Engineer: Which surface of the target does the binder cover?

Analyst: Mostly strands and adjoining loops of a single-stranded DNA-binding protein from an unclassified Microbacterium. The structures are models, and computation alone decides whether a change strengthens, weakens or preserves binding.

Engineer: The target is MALRTSTGIRGFVVSDPLLTHTLQRARLYFRFGQERPGSPAAEREYDYGDMVLFGSAAESAYEHLRKGDRFTAEGRVRTDETGRSQFIAGSIGVNGQNHHIRVLHSPAAARDAASADPPSAPERLASSATRE

The starting binder is DDDLEDEFIDFLDDLREEAKKYAGGGKEEILEFLLKRFQKEMKKFERKLGREAKEKGMSDEEMDEYFDEFFTSIMKQFFEFIMMIESFDQ

Folding the sequences together gives this model.
């Protein structure tokens, strides 16, 4: 059996995500940006697109993605009627490549992690949230 | 159907007039109002789209794609509408 693959992209959130619900399912929409390959840092160029998620992925992303966050998403590209690119994501996560990320798996673990001393047992790969 | 797109445009025109009642209010108050009204209107459009899809004999897969394309389009239009309303701050 061959591995199942899908298209992945990386980018950053440029607008506040908009979450809506209908009887069918939840939908999340936001604008995202990508640095154009080869552009120099002093004159950085960007491409922009629309990000769309549905269902539980939309609700989950709304809880943890904010304007300015970097992300990795998997899904498919679609072109709208005006020729603009959309990415329909099946899943999306915060891209912590250049930042510290702490993953909290339960309310009890989150309360323990917030109270003073370091946790007694690691749950997953995590690092302290410290900006430099 | 052209009628549903026209109905959404009419909704945004009505919403623009309603938003004038918040002139001088905080940006958060105006945004909360707009989002609540949009969310309510989305449910009406879902019912109308459902009737249209049944009349056309769409499969479940065809109907899901039809809904997702329509709602993606109007979410983009609503996002642009919000940006326009916020730019009226002087």
């Amino acid at each position: 059996m061959a591995l199942r693959t899908s298209t992945g992209i990386r980018g950053f959130v440029v607008s506040d995500p908009l979450l809506t619900h209908t009887l069918q399912r939840a939908r999340l929409y936001f604008r995202f940006g990508q640095e154009r390959p080869g552009s120099p840092a002093a004159e950085r160029e960007y491409d922009y697109g629309d990000m769309v998620l549905f269902g539980s992925a939309a609700e989950s992303a709304y809880e943890h993605l904010r304007k300015g966050d970097r992300f990795t998403a998997e899904g498919r590209v679609r072109t709208d009627e005006t020729g603009r690119s959309q990415f329909i994501a099946g899943s999306i996560g915060v891209n912590g490549q250049n930042h510290h990320i702490r993953v909290l798996h339960s309310p009890a673990a989150a309360r323990d992690a917030a109270s003073a001393d370091p946790p007694s047992a690691p749950e997953r790969l995590a690092s302290s949230a410290t900006r430099e | 159907d052209d009628d549903l797109e026209d109905e959404f445009i009419d909704f945004l025109d009505d919403l623009r007039e309603e938003a004038k009642k918040y002139a001088g209010g905080g940006k958060e108050e105006i945004l909360e109002f707009l989002l609540k009204r949009f969310q309510k209107e989305m449910k009406k459009f879902e019912r109308k789209l459902g009737r249209e899809a049944k009349e056309k004999g769409m499969s479940d897969e065809e109907m899901d794609e039809y809904f997702d394309e329509f709602f993606t389009s109007i979410m983009k239009q609503f996002f642009e509408f919000i940006m326009m309303i916020e730019s009226f701050d002087q």

The best design so far is the parent. My first candidate is Q39->F/E46->D/M63->T. Binder Q39 contacts target T20 and H21, E46 hydrogen-bonds to target T22 and the L23 and Q24 backbone, and M63 has no steady partner. Where does it land against the parent?

Analyst: Far below in the predictions, with no reliable pose. Aspartate may be too short for those hydrogen bonds, but the replacements cannot be separated.

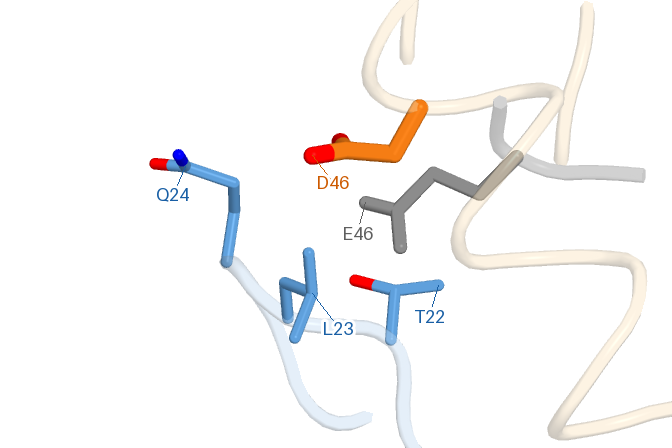
Binder E46->D beside target T22, L23 and Q24, with the old side chain gray, the new one orange and target residues blue. Here and below, any dashes link polar atoms that lie close in one sampled model; some don't hold up in repeat predictions, and the text doesn't count them.

Engineer: Take K43->Y/D64->N/F78->Y. Binder K43 grazes target H21, D64 hydrogen-bonds to target Q24, and F78 rests on target L18. Is it predicted to bind more tightly?

Analyst: No, predicted binding is much weaker, and placement is uncertain. Losing a negative charge near the target's arginines might contribute.

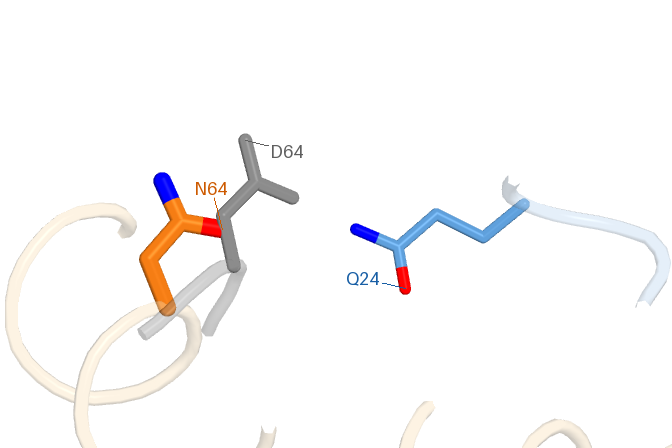
D64->N near target Q24, overlaid on the parent's pose.

Engineer: Is E65->Q/E69->P/F78->N likely to strengthen predicted binding? Binder E65 has no regular contact, E69 brushes target R78, and F78 meets target L18.

Analyst: No, it probably weakens it greatly, and no dependable pose emerges. Proline could disrupt helix 3, and asparagine is a poor partner for leucine.

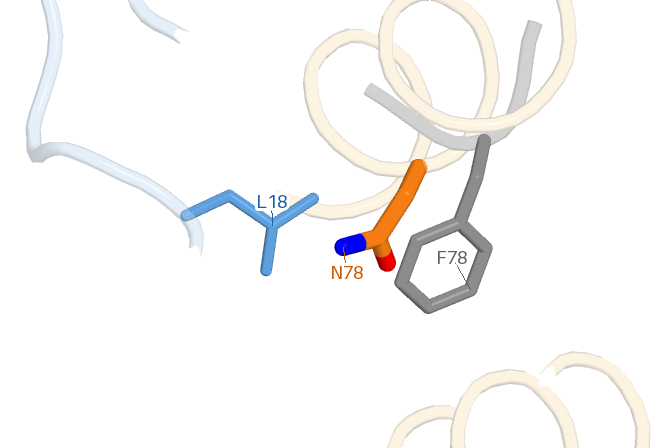
F78->N beside target L18.

Engineer: What does F71->Y/F79->I/E80->S do to computed affinity? Binder F71 lies against target T22 and R27, F79 covers target S15, Y29 and R31, and E80 forms a salt bridge with target R84.

Analyst: It sharply reduces predicted affinity, leaving the docking unresolved. Serine cannot keep that salt bridge, which is one possible cost.

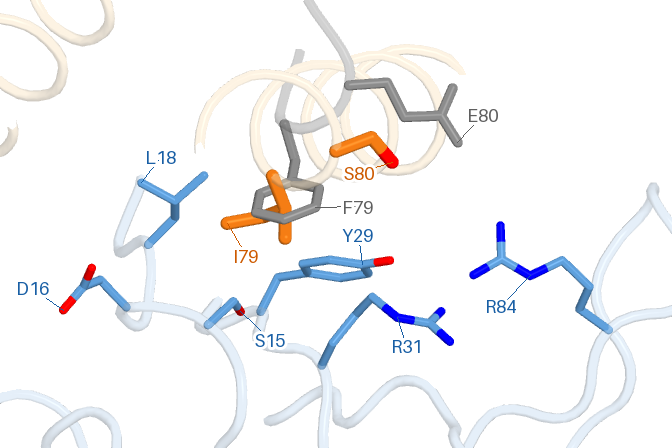
F79->I/E80->S with target S15, Y29, R31 and R84.

Engineer: Where does F78->V/F79->Y land? These binder phenylalanines span target L18, S15, Y29 and R31.

Analyst: Far below the parent, computationally. Without a trustworthy pose, I cannot tell whether the lost ring or the added hydroxyl matters more.

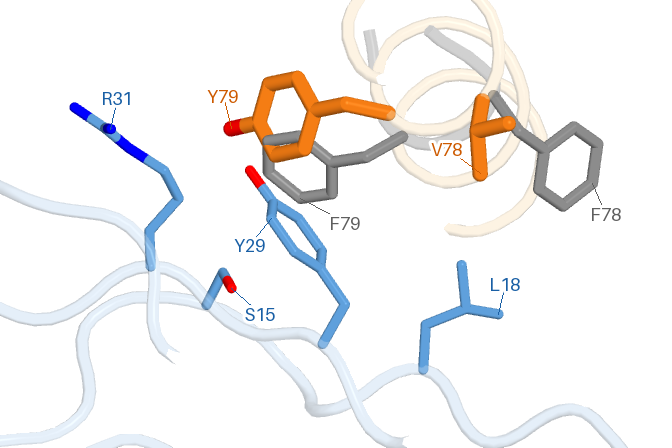
F78->V/F79->Y on the parent's pose, near target S15, L18, Y29 and R31.

Engineer: Is M42->A/D64->R/K76->M expected to bind more tightly? Binder M42 touches target T22, and D64 bonds to target Q24. Binder K76 contacts target Y29 and pairs with target D50 and D80, close to the like-charged R84.

Analyst: No, modelled binding is far weaker, with no settled arrangement. Arginine at binder position 64 might be repelled by target R25 and R27.

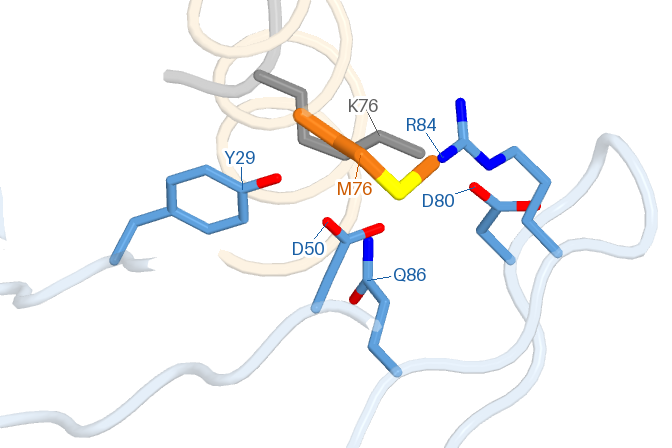
K76->M among target Y29, D50, D80 and R84.

Engineer: Is F71->Y/F78->W likely to help? The original binder rings sit on target T22 and R27, and on L18, respectively.

Analyst: No, it is expected to weaken binding considerably. The pose is uncertain, but both side chains grow, so crowding is plausible.

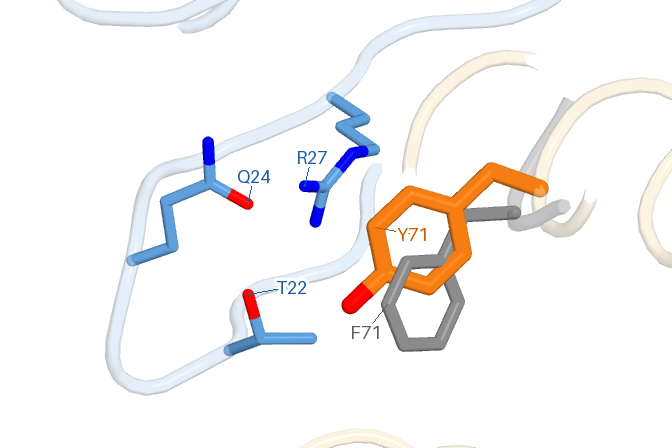
F71->Y on the parent's pose, beside target T22, Q24 and R27.

Engineer: What does S73->Y/K76->Y/F79->M do to modelled affinity? Binder S73 has no steady contact, while K76 and F79 both touch target Y29 and their other neighbours.

Analyst: It lowers predicted affinity, though less drastically. No convincing pose appears, so contacts offer no explanation.

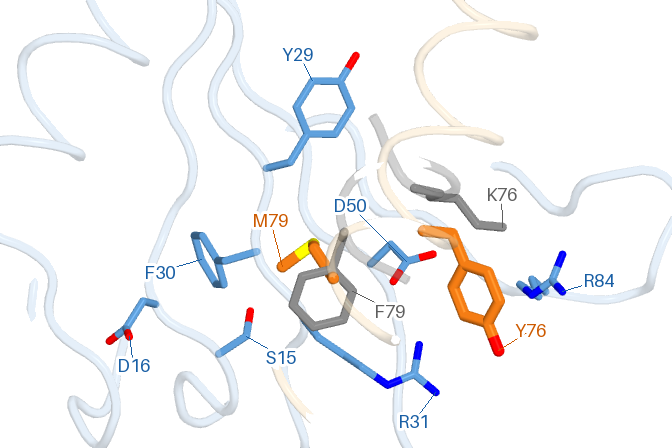
K76->Y/F79->M near target S15, Y29, R31, D50 and R84.

Engineer: Where does F71->Y/S73->E land? Of these binder residues, only F71 holds the target, at T22 and R27.

Analyst: Far below, by prediction, and without a clear pose. Every candidate with F71->Y has now fallen, suggesting the hydroxyl fits poorly, although it never appears alone.

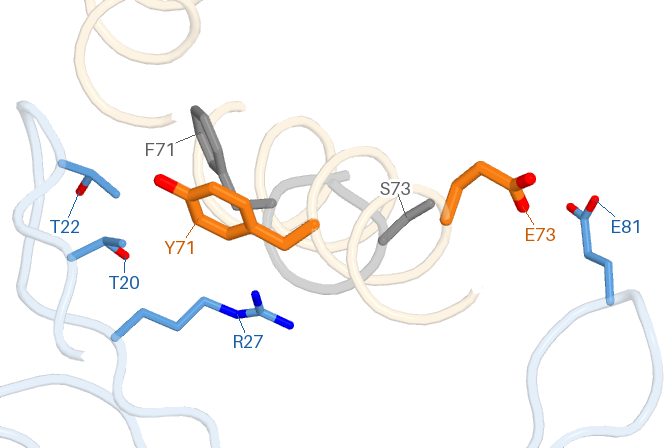
F71->Y/S73->E with target T20, T22, R27 and E81.

Engineer: Is M42->I/E46->N/E65->D predicted to bind more tightly? Binder M42 meets target T22, E46 holds target T22 through Q24, and E65 lacks a steady partner.

Analyst: No, computed binding is much weaker, and the position is doubtful. Like aspartate, asparagine may fall short of the target loop.

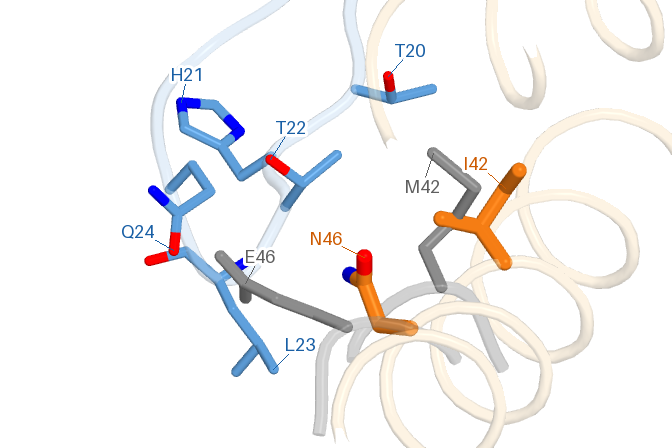
M42->I/E46->N beside target T22, L23 and Q24.

Engineer: Is S73->R/K76->R/F78->L likely to strengthen modelled binding? Binder S73 is unengaged, K76 sits among target Y29, D50, D80 and R84, and F78 touches target L18.

Analyst: No, it probably weakens it severely, with no credible docking. Every F78 replacement has accompanied a large drop, perhaps because that ring supports local packing, but none is isolated.

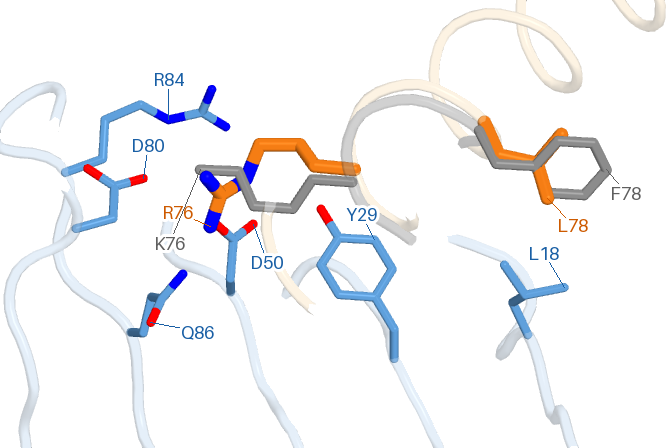
K76->R/F78->L on the parent's pose, near target L18, Y29, D50 and R84.

Engineer: What does E46->D/F67->I do to computed affinity? Binder E46 hydrogen-bonds along target T22 to Q24, and F67 leans on target Q24.

Analyst: It cuts predicted affinity heavily and leaves the pose undetermined. Shortening E46 is again a suspect, though isoleucine could contribute.

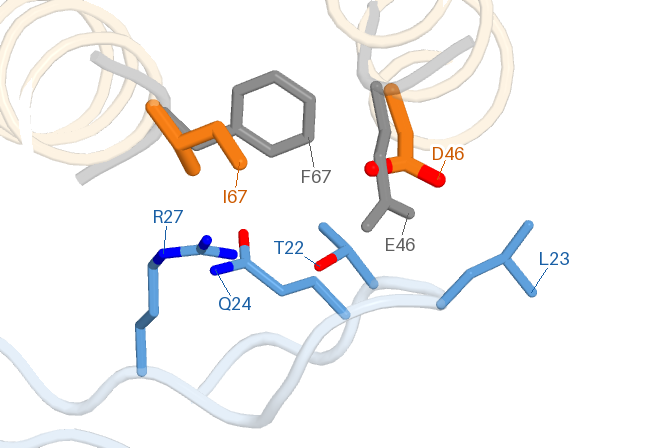
E46->D/F67->I on the parent's pose, with target T22, L23, Q24 and R27.

Engineer: Where does F38->L/D64->Q/T72->Y land? Binder F38 contacts target T20, D64 bonds to target Q24, and T72 skims target V52, F54, R78 and Q86.

Analyst: Far below in the modelling, with no secure placement. The charge at binder position 64 is gone again, and tyrosine may be too bulky at 72.

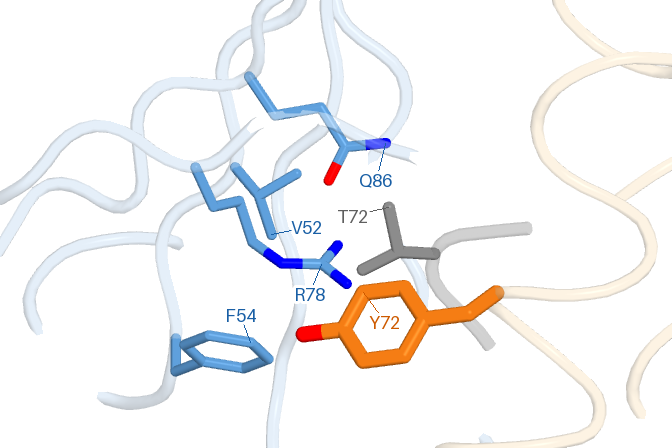
T72->Y among target V52, F54, R78 and Q86.

Engineer: Is Q39->H/E55->K/K76->A expected to bind more tightly? Binder Q39 touches target T20 and hydrogen-bonds to the H21 backbone, and E55 has no steady contact. Binder K76 bridges to target D50 and D80, beside Y29 and R84.

Analyst: Yes, predicted binding is much tighter, and this becomes the parent. The pose shifts. Binder H39 touches target T20, A76 touches target R84, and K55 stays unengaged. Binder L35 gains target L18, while D64 trades target Q24 for packing on R25 and a backbone hydrogen bond to R27. Binder E46 loses its hydrogen bonds to target T22 and Q24, so those seem dispensable.

Alanine gives up the salt bridges but removes a positive charge near target R84. Its small size may also let the helix settle, which would fit the losses with methionine, tyrosine and arginine there. Still, no single replacement can take the credit.

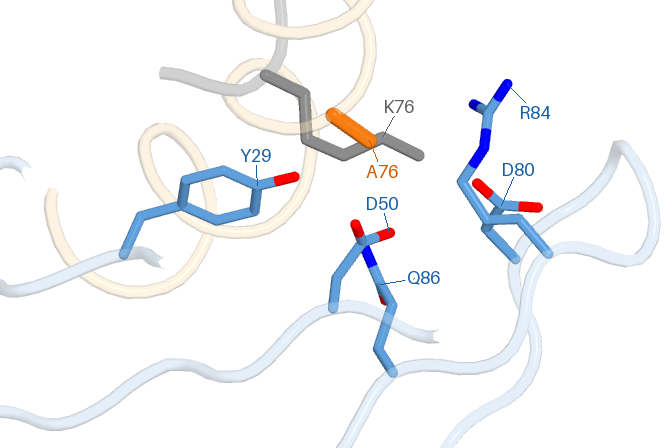
K76->A with target Y29, D50, D80 and R84.

Engineer: Is F67->G/F79->V likely to strengthen predicted binding? In this parent, binder F67 lies on target T22, L23 and R27, and F79 on target S15, Y29 and R31.

Analyst: Yes, likely, and it becomes the parent, keeping the previous replacements. Binder G67 only grazes target L23 and R27, while V79 nestles against target L18 and Y29. Binder F71 picks up target T22 and L23, and D64 gains a salt bridge to target R25 while losing its backbone bond to R27. Binder L35 and H39 lose their contacts.

Removing bulk may let F71 take over the vacated surface. Isoleucine at either position appeared in losing candidates, but with different companions and another parent, so smaller is not a general rule.

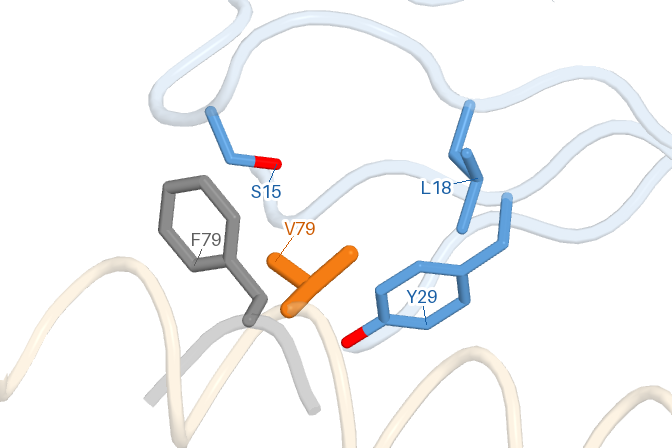
F79->V near target S15, L18 and Y29, with the old binder overlaid on the new pose.

Engineer: What does F38->Y/K43->P/E86->R do to modelled affinity? Binder F38 now rests on target L18, K43 has no steady contact, and E86 sits near the like-charged target D16.

Analyst: It reduces predicted affinity, so the parent stays. Binder Y38 keeps target L18 and adds a hydrogen bond to T20. Binder R86 pairs with target D16 but approaches the positive target K67. Meanwhile, binder D64 loses both its packing and its salt bridge with target R25. That loss, or strain in helix 2 from the non-contacting proline, may outweigh the new bonds.

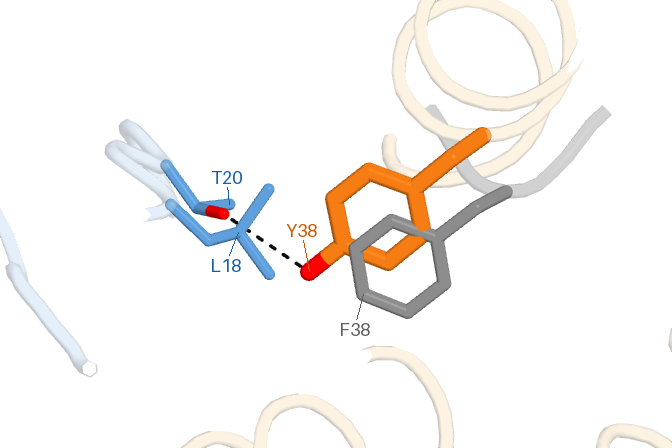
F38->Y beside target L18 and T20.

Engineer: Which design comes out best overall?

Analyst: The one carrying Q39->H/E55->K/F67->G/K76->A/F79->V, predicted to bind far better than the start, with a confidently modelled interface.

Its sequence is DDDLEDEFIDFLDDLREEAKKYAGGGKEEILEFLLKRFHKEMKKFERKLGREAKKKGMSDEEMDEYGDEFFTSIMAQFVEFIMMIESFDQ

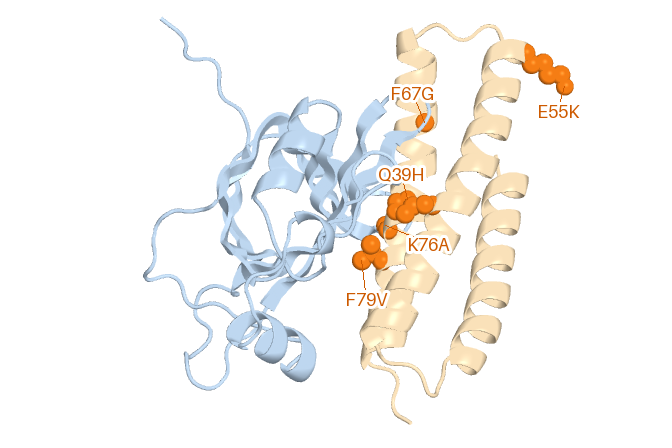
The whole final complex, with the target pale blue, the binder pale orange and side chains that differ from the start as orange spheres.

Engineer: So what does this target want from a binder?

Analyst: The predictions favor nonpolar packing along helix 3, flanked by acidic side chains. Binder M75 covers target L18, T20, R27, L28 and Y29, and F71 covers target T22, L23 and R27. Small A76 and V79 meet target Y29, with glycine at binder position 67 apparently leaving room for F71. Binder D64 and D68 pair with target R25, D68 also with R27, and binder E80 with target R84. From helix 2, F38 rests on target L18 and the long E46 reaches the target L23 backbone.

Since replacements always come in groups, the cautions are tentative. The predictions disfavor shortening binder E46, removing the charge of D64, adding a hydroxyl to F71, placing bulk at 76, and putting proline in a helix. They also favor keeping binder F78, even though it is not among the final contacts.